Student: The target is a transcriptional regulator with an XRE-family HTH domain, from Hyphomicrobiales: MSDTKKAPNDVDRHVGTRIRMRRTMLGMSQEKLGEALGITFQQVQKYEKGTNRVSASRLQQISTTLGVTIDYFYAGAEAATAGAGGFAEGAAAPYEADILTGESLKLLRSFNKIRDARVRRKLAELAAAIAGSSDE

The starting nanobody, numbered sequentially along its chain, is: QVQLVESGGGLVQAGGSLRLSCAASGYTSSINVMGWYRQAPGKERELVAGIIIVSGLTYYADSVKGRFTISRDNAKNTVYLQMNSLKPEDTAVYYCAAELRGKYLKLYWGQGTQVTVSS

Predicted starting complex, target first:
Amino acid sequence: MSDTKKAPNDVDRHVGTRIRMRRTMLGMSQEKLGEALGITFQQVQKYEKGTNRVSASRLQQISTTLGVTIDYFYAGAEAATAGAGGFAEGAAAPYEADILTGESLKLLRSFNKIRDARVRRKLAELAAAIAGSSDE
Amino acid sequence: QVQLVESGGGLVQAGGSLRLSCAASGYTSSINVMGWYRQAPGKERELVAGIIIVSGLTYYADSVKGRFTISRDNAKNTVYLQMNSLKPEDTAVYYCAAELRGKYLKLYWGQGTQVTVSS
Repeated sequence: MSDTKKAPNDVDRHVGTRIRMRRTMLGMSQEKLGEALGITFQQVQKYEKGTNRVSASRLQQISTTLGVTIDYFYAGAEAATAGAGGFAEGAAAPYEADILTGESLKLLRSFNKIRDARVRRKLAELAAAIAGSSDE
Repeated sequence: QVQLVESGGGLVQAGGSLRLSCAASGYTSSINVMGWYRQAPGKERELVAGIIIVSGLTYYADSVKGRFTISRDNAKNTVYLQMNSLKPEDTAVYYCAAELRGKYLKLYWGQGTQVTVSS
């Protein structure tokens, strides 16, 4: 029952992470994003940390500014709400930056739809084996 | 998949100018972002300039603001980087990059063009 107003939740943190990932992928500074949104870079930081909830109207503005649809910000949120929010929780930012390409996101979404944990484990093991043997 | 071809690199003396071009082909109607990155020996690849196609928003690395200008031909899938007041520190391989709509967080890269600024 931690859905009190004002308190950030795992979805707010996920959305903030997605904003940061998109901005960083573009190479855009927090100051530039703030300028484009008409807010301070400190407000951008709070959105990215998930300490401020992003209103629907602000998120639409952010989506247009960063050239994505709103669905982008919620990609993977089902896993977060289902207790798999550990994708970002405890994960170092470099790991998320390394694996969160468009292809990586598609893979993660499909992986999360697999109900059989044994199959998920074997798929993860296969991917690791391929990564270890294929460098280019 | 999209293909990117850079041109316009070369050797130029400090204080000079160069204009880079990047022509995109394949999946061009799906291009969402285009930009320029550079990588000097021993350094990580870094943003130089970018443009978000639908909004026209441009953004620049602090080190090139006021000296470099990114632009795009509205009728073509070509972006340009006008580089003025070049410094030896701008010496790098310059890469064109593009993002396709729906494939966020992935950039497609050209082969790169060398820019060398002599003192």

Tutor: All structures and binding outcomes here are computed rather than measured.

Student: The first candidate is L57E, in the binder's CDR2, where leucine rests against target Ala36. Is it predicted to bind less well than the starting design, our reference?

Tutor: Yes, weaker binding is predicted, and no reliable pose emerges. A charged carboxylate probably makes a poor partner for alanine's methyl group.

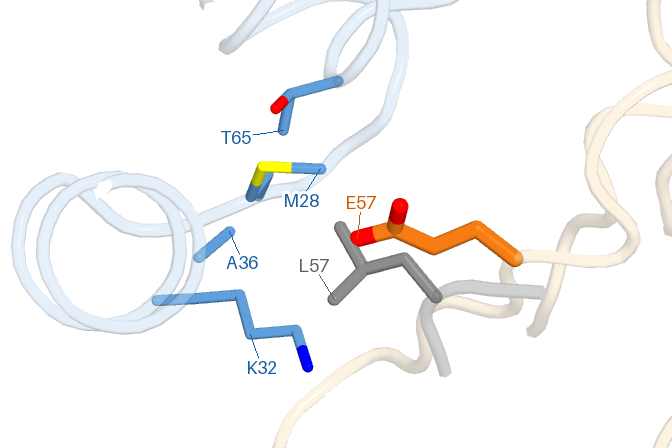
L57E near target Lys32 and Ala36, with the old side chain gray, the new one orange and target residues blue. The close-ups each come from a single predicted structure, whose polar contacts are dashed; some don't hold up in repeat predictions, and the text doesn't count them.

Student: Would L57V, replacing that same leucine, be worth keeping?

Tutor: Yes, predicted binding improves greatly, and this becomes the reference. Valine still touches Ala36, but the pose shifts: binder Ile52 gains target Leu26, while binder Tyr37 and Leu107 lose contacts with target Met25. The shorter nonpolar side chain may let the nanobody settle more snugly.

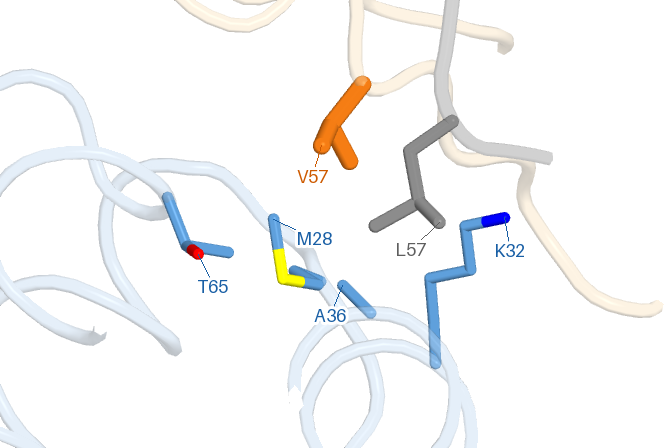
L57V beside target Met28, Lys32, Ala36 and Thr65.

Student: Binder Glu99, in CDR3, forms a salt bridge with target Arg22. Which way would E99L move binding?

Tutor: Sharply downward in the prediction, with no trustworthy pose. Leucine cannot pair with arginine's positive charge, which suggests the bridge is an anchor.

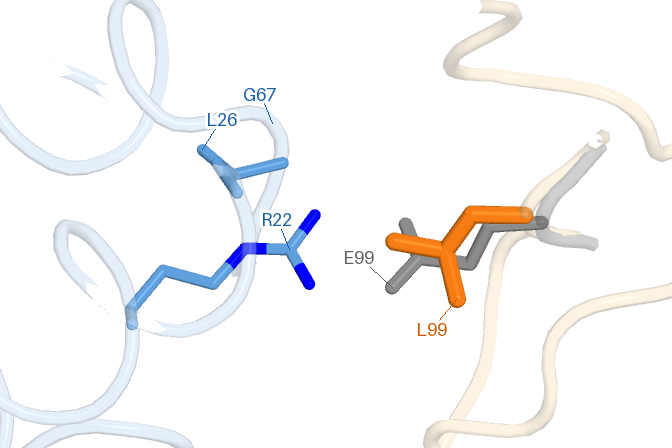
E99L overlaid on the reference pose, near target Arg22.

Student: Binder Tyr104, also in CDR3, lies against target Val68 and Tyr72. Is Y104H favourable or unfavourable?

Tutor: Strongly unfavourable, by prediction, and the placement becomes uncertain. Histidine's smaller, more polar ring probably covers this hydrophobic patch poorly.

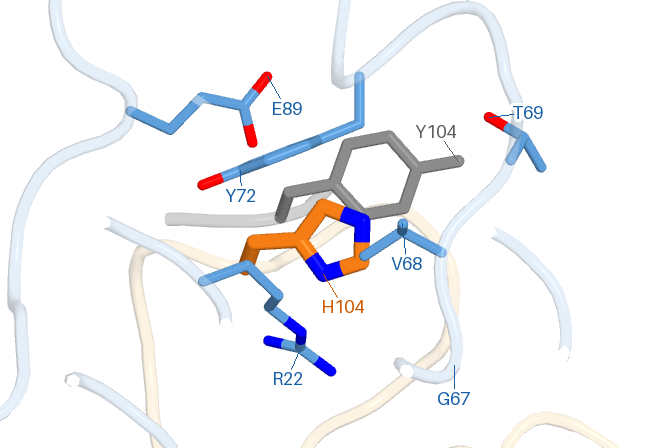
Y104H near target Val68, Thr69 and Tyr72.

Student: What does Y104D, at the same tyrosine, do to the strength of the complex?

Tutor: It greatly weakens the modelled complex, again leaving no dependable pose. Aspartate removes the ring and would bring charge to a nonpolar surface.

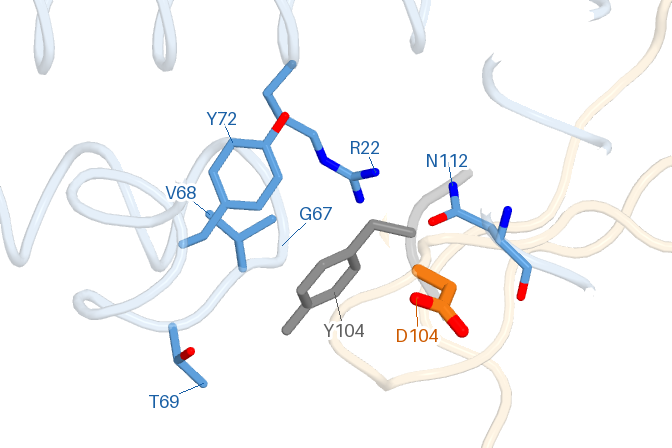
Y104D laid onto the reference pose, near target Val68 and Tyr72.

Student: Binder Val57 touches target Ala36. Would one expect V57A to bind less well than the reference?

Tutor: Yes, far weaker binding is expected, without a settled pose. Alanine may be too short to fill the space. With leucine also trailing valine, this position seems to need a closely matched size.

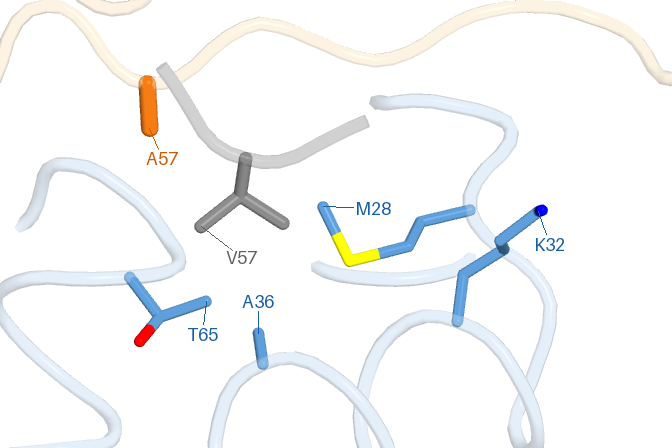
V57A beside target Lys32, Ala36 and Thr65.

Student: In CDR2, binder Ile52 sits against target Leu26 and Leu66. Would I52R be worth adopting?

Tutor: No, predicted binding declines steeply, and no convincing pose remains. A long, charged side chain is probably hard to accommodate between two leucines.

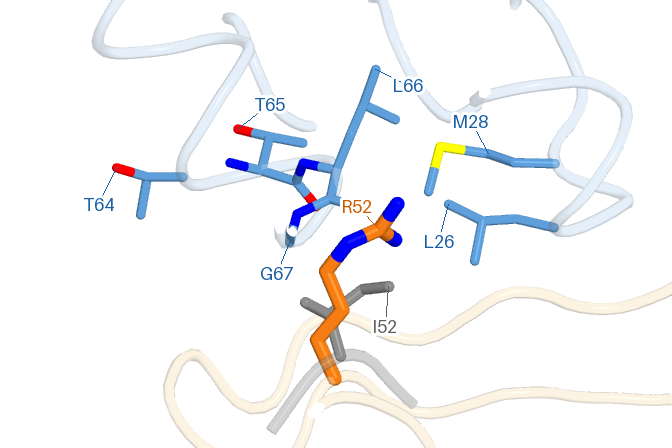
I52R overlaid on the reference pose, near target Leu26 and Leu66.

Student: Binder Val33, in CDR1, also contacts target Leu26. In what direction, if any, would V33T move binding?

Tutor: Far downward, according to the prediction, with the placement unresolved. Threonine has nearly valine's shape but swaps a methyl for a hydroxyl, so polarity beside Leu26 is the likely problem.

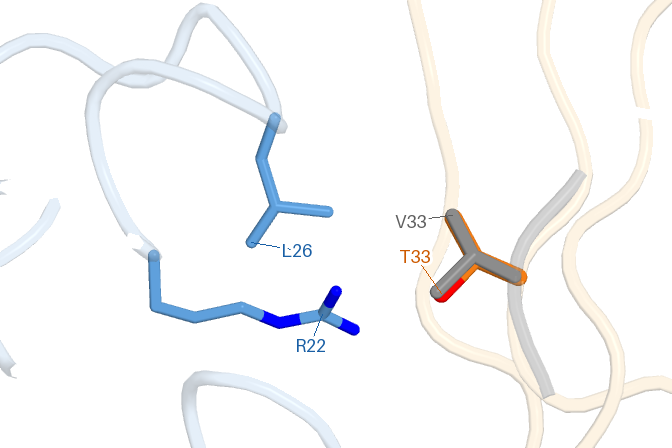
V33T laid onto the reference pose, near target Arg22 and Leu26.

Student: Binder Tyr59, in CDR2, covers target Leu26, Gly27 and Met28. Is Y59Q favourable?

Tutor: It is predicted to be highly unfavourable and yields no credible pose. Flexible, polar glutamine presumably cannot replace a flat ring lying across that stretch.

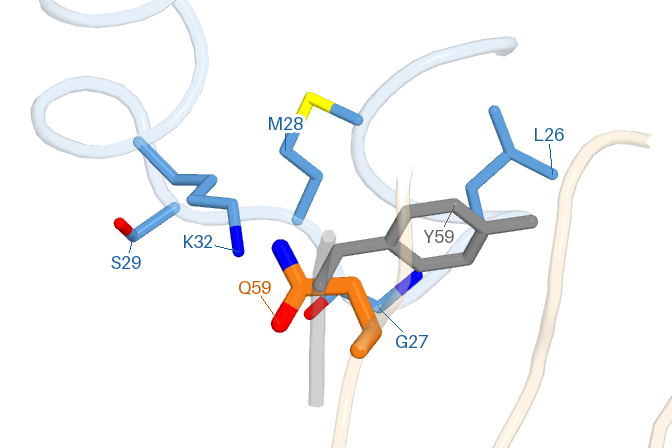
Y59Q beside target Leu26, Gly27 and Met28.

Student: What does Y59L, replacing the same ring, do to the complex?

Tutor: It weakens it greatly in the prediction. Leucine touches target Leu26, Met28 and Lys32 in a shifted pose. Binder Ser55 gains packing and a backbone hydrogen bond at target Thr65, but binder Leu47 loses target Gly27 and binder Val57 loses target Ala36. Being hydrophobic is apparently not enough here.

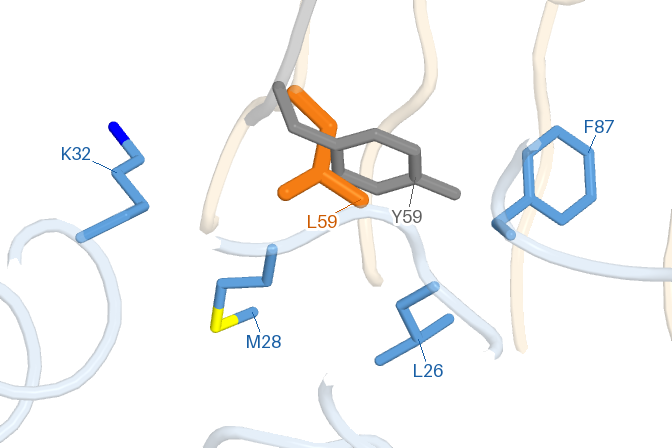
Y59L near target Leu26, Met28 and Lys32, with the old binder laid onto the new pose.

Student: Binder Asn32, in CDR1, touches target Gly67 and hydrogen-bonds to its backbone. Is weaker binding predicted with N32G?

Tutor: No, comparable binding is expected, and the reference keeps asparagine. Glycine makes no lasting target contact, so that bond seems to add little, perhaps because water serves equally well as a partner.

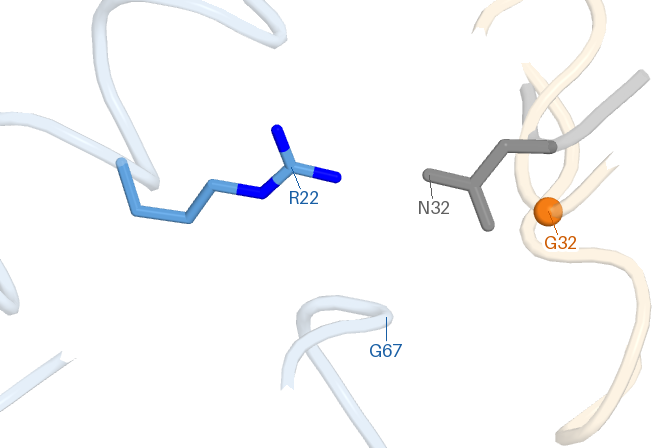
N32G near target Arg22 and Gly67.

Student: Back at binder Tyr59, over target Leu26, Gly27 and Met28, would Y59F be worth keeping?

Tutor: No, predicted binding declines, though less than with glutamine or leucine. Phenylalanine retains Leu26 and Met28 but loses Gly27. The ring probably does much of the work, with the hydroxyl adding some reach.

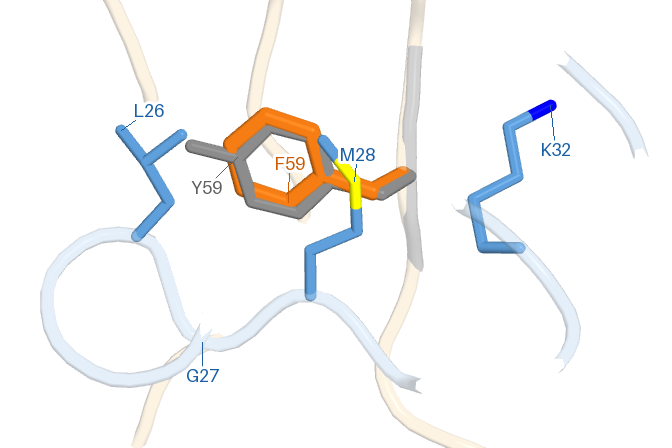
Y59F near target Leu26, Gly27 and Met28, with the old binder laid onto the new pose.

Student: Which way would Y104R move binding, given that the binder's tyrosine contacts target Val68 and Tyr72?

Tutor: Steeply downward in the prediction, with no reliable pose. Arginine is large but charged, and target Arg22 is nearby. Together, the substitutions here suggest a need for a broad, uncharged aromatic ring.

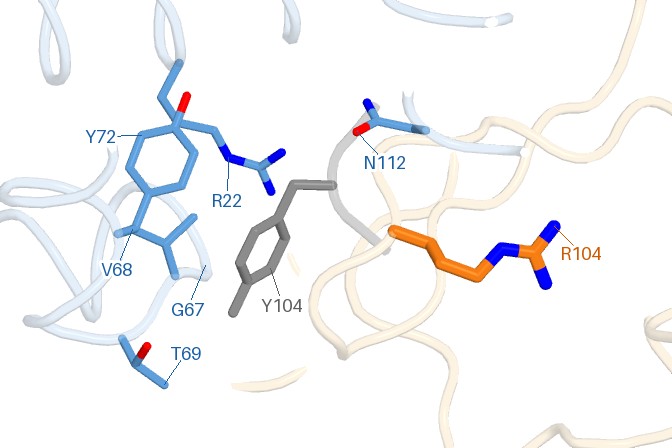
Y104R overlaid on the reference pose, near target Arg22, Val68 and Tyr72.

Student: Binder Lys106, in CDR3, has no persistent contact with the target. Is K106L favourable or unfavourable?

Tutor: Favourable, by prediction, so it joins Val57 in the new reference. Leucine meets target Arg120, and binder Tyr104 gains contact with target Arg22. Removing a positive charge may ease the approach to these arginines.

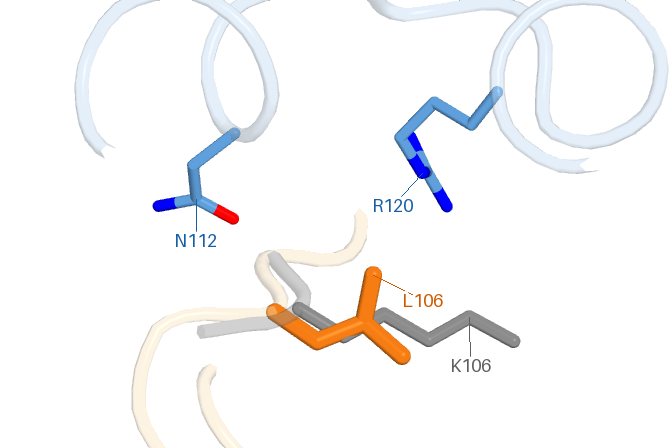
K106L near target Asn112 and Arg120, with the old binder laid onto the new pose.

Student: On this reference, binder Tyr59 still covers target Leu26, Gly27 and Met28. What does Y59L do now?

Tutor: It again greatly weakens the modelled complex. Leucine keeps only Leu26 and Met28. Three contacts present in the reference also disappear: binder Ser55's hydrogen bond to target Thr64, binder Val57 against target Thr65, and binder Tyr104 against target Arg22. The ring may help position the wider interface.

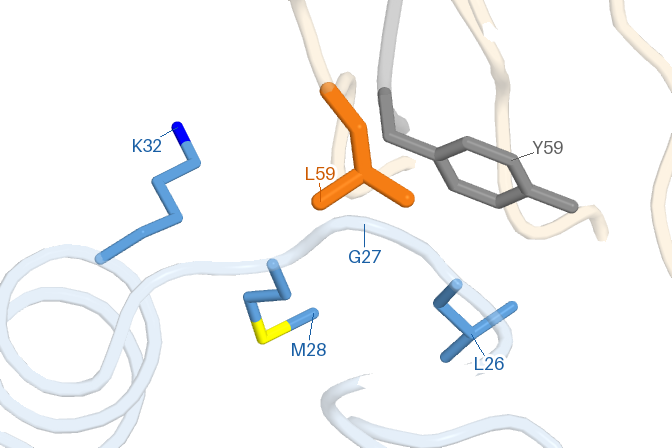
Y59L beside target Leu26, Gly27, Met28 and Lys32.

Student: Binder Leu105, in CDR3, leans on the target's Met25 and Tyr95. Would one expect L105G to bind less well?

Tutor: No, better binding is predicted, and this candidate becomes the reference. Glycine only grazes target Arg22 and Met25, but the pose shifts and binder Tyr104 gains a hydrogen bond to the backbone of target Thr69. Less bulk or more flexibility may let the neighbouring tyrosine seat better.

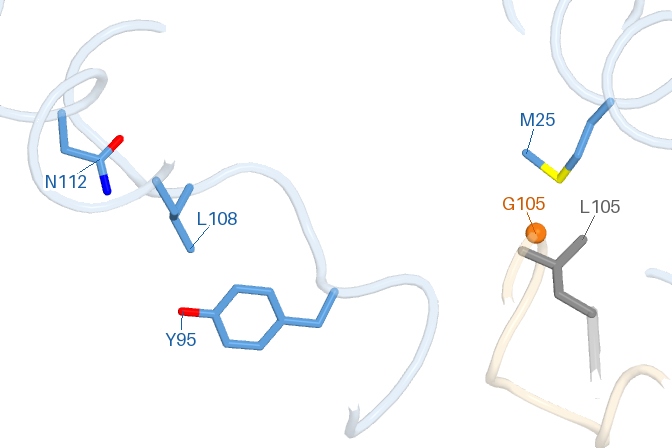
L105G near the target's Met25 and Tyr95.

Student: Binder Ile52 still contacts target Leu26 and Leu66. Would I52M be worth adopting?

Tutor: No, predicted binding falls sharply. Methionine touches both leucines, yet the pose moves, costing binder Ser55 its bond to target Thr64 and binder Val57 its contact with target Ala36. Like arginine, methionine is long and flexible, so isoleucine's compact, branched shape probably matters.

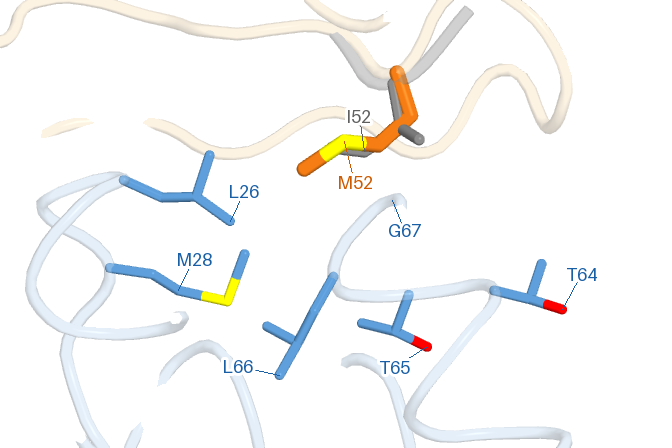
I52M near target Leu26 and Leu66, with the old binder laid onto the new pose.

Student: Binder Ser55, in CDR2, hydrogen-bonds to the backbone of target Thr64. In what direction would S55Y move binding?

Tutor: Far downward, in the prediction. Tyrosine rests on Thr64 without that bond, and the pose shifts. Binder Ile52 loses target Leu66, binder Val57 loses target Ala36, and binder Tyr104 loses its bond to target Thr69. The bulky ring probably pushes the nanobody out of position.

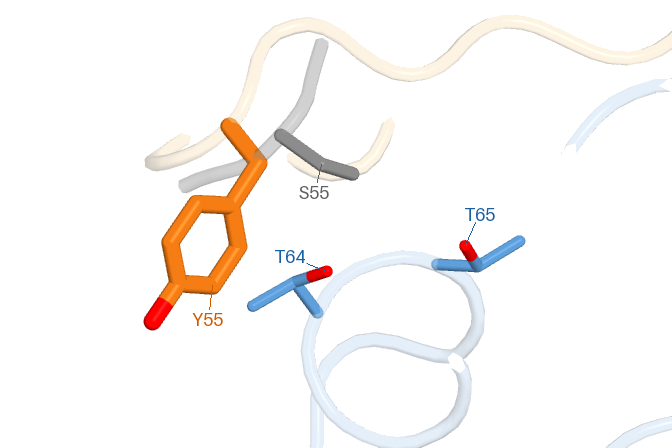
S55Y beside target Thr64 and Thr65.

Student: Which design comes out best overall?

Tutor: The one carrying L57V, K106L and L105G, which has a confidently modelled interface and is predicted to bind far better than the start: QVQLVESGGGLVQAGGSLRLSCAASGYTSSINVMGWYRQAPGKERELVAGIIIVSGVTYYADSVKGRFTISRDNAKNTVYLQMNSLKPEDTAVYYCAAELRGKYGLLYWGQGTQVTVSS

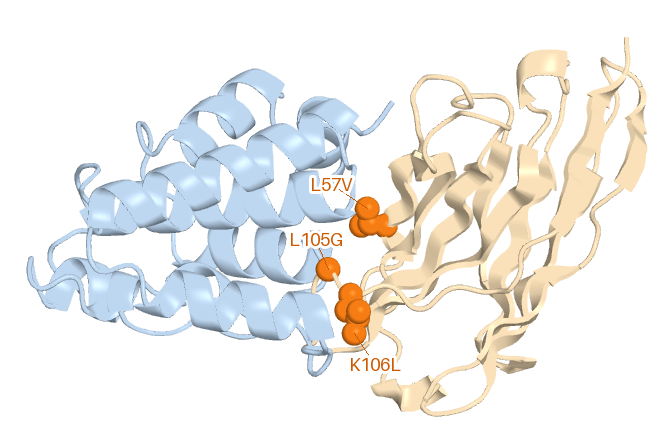
The final complex, with the target pale blue, the binder pale orange and side chains that differ from the start as orange spheres.

Student: So what does this target want from a binder?

Tutor: The predictions favor compact, branched nonpolar side chains against its helices: binder Val33 on target Leu26, Ile52 on Leu26 and Leu66, and Val57 on Ala36 and Thr65. They favor two binder tyrosines, Tyr59 over target Leu26 and Met28, and Tyr104 against target Arg22, Val68 and Tyr72, with a bond to the Thr69 backbone. Binder Glu99 supplies the negative charge for target Arg22, and the small binder Ser55 reaches the target's Thr64 backbone.

In CDR3 they also prefer glycine at 105 and leucine over lysine at 106, although the leucine has no steady target contact in the final model. Binder Asn32's hydrogen bond appears dispensable. They argue against polar or charged groups at the nonpolar contacts, replacing either tyrosine, losing the salt bridge, adding bulk at 55, lengthening the side chain at 52, and going larger or smaller than valine at 57.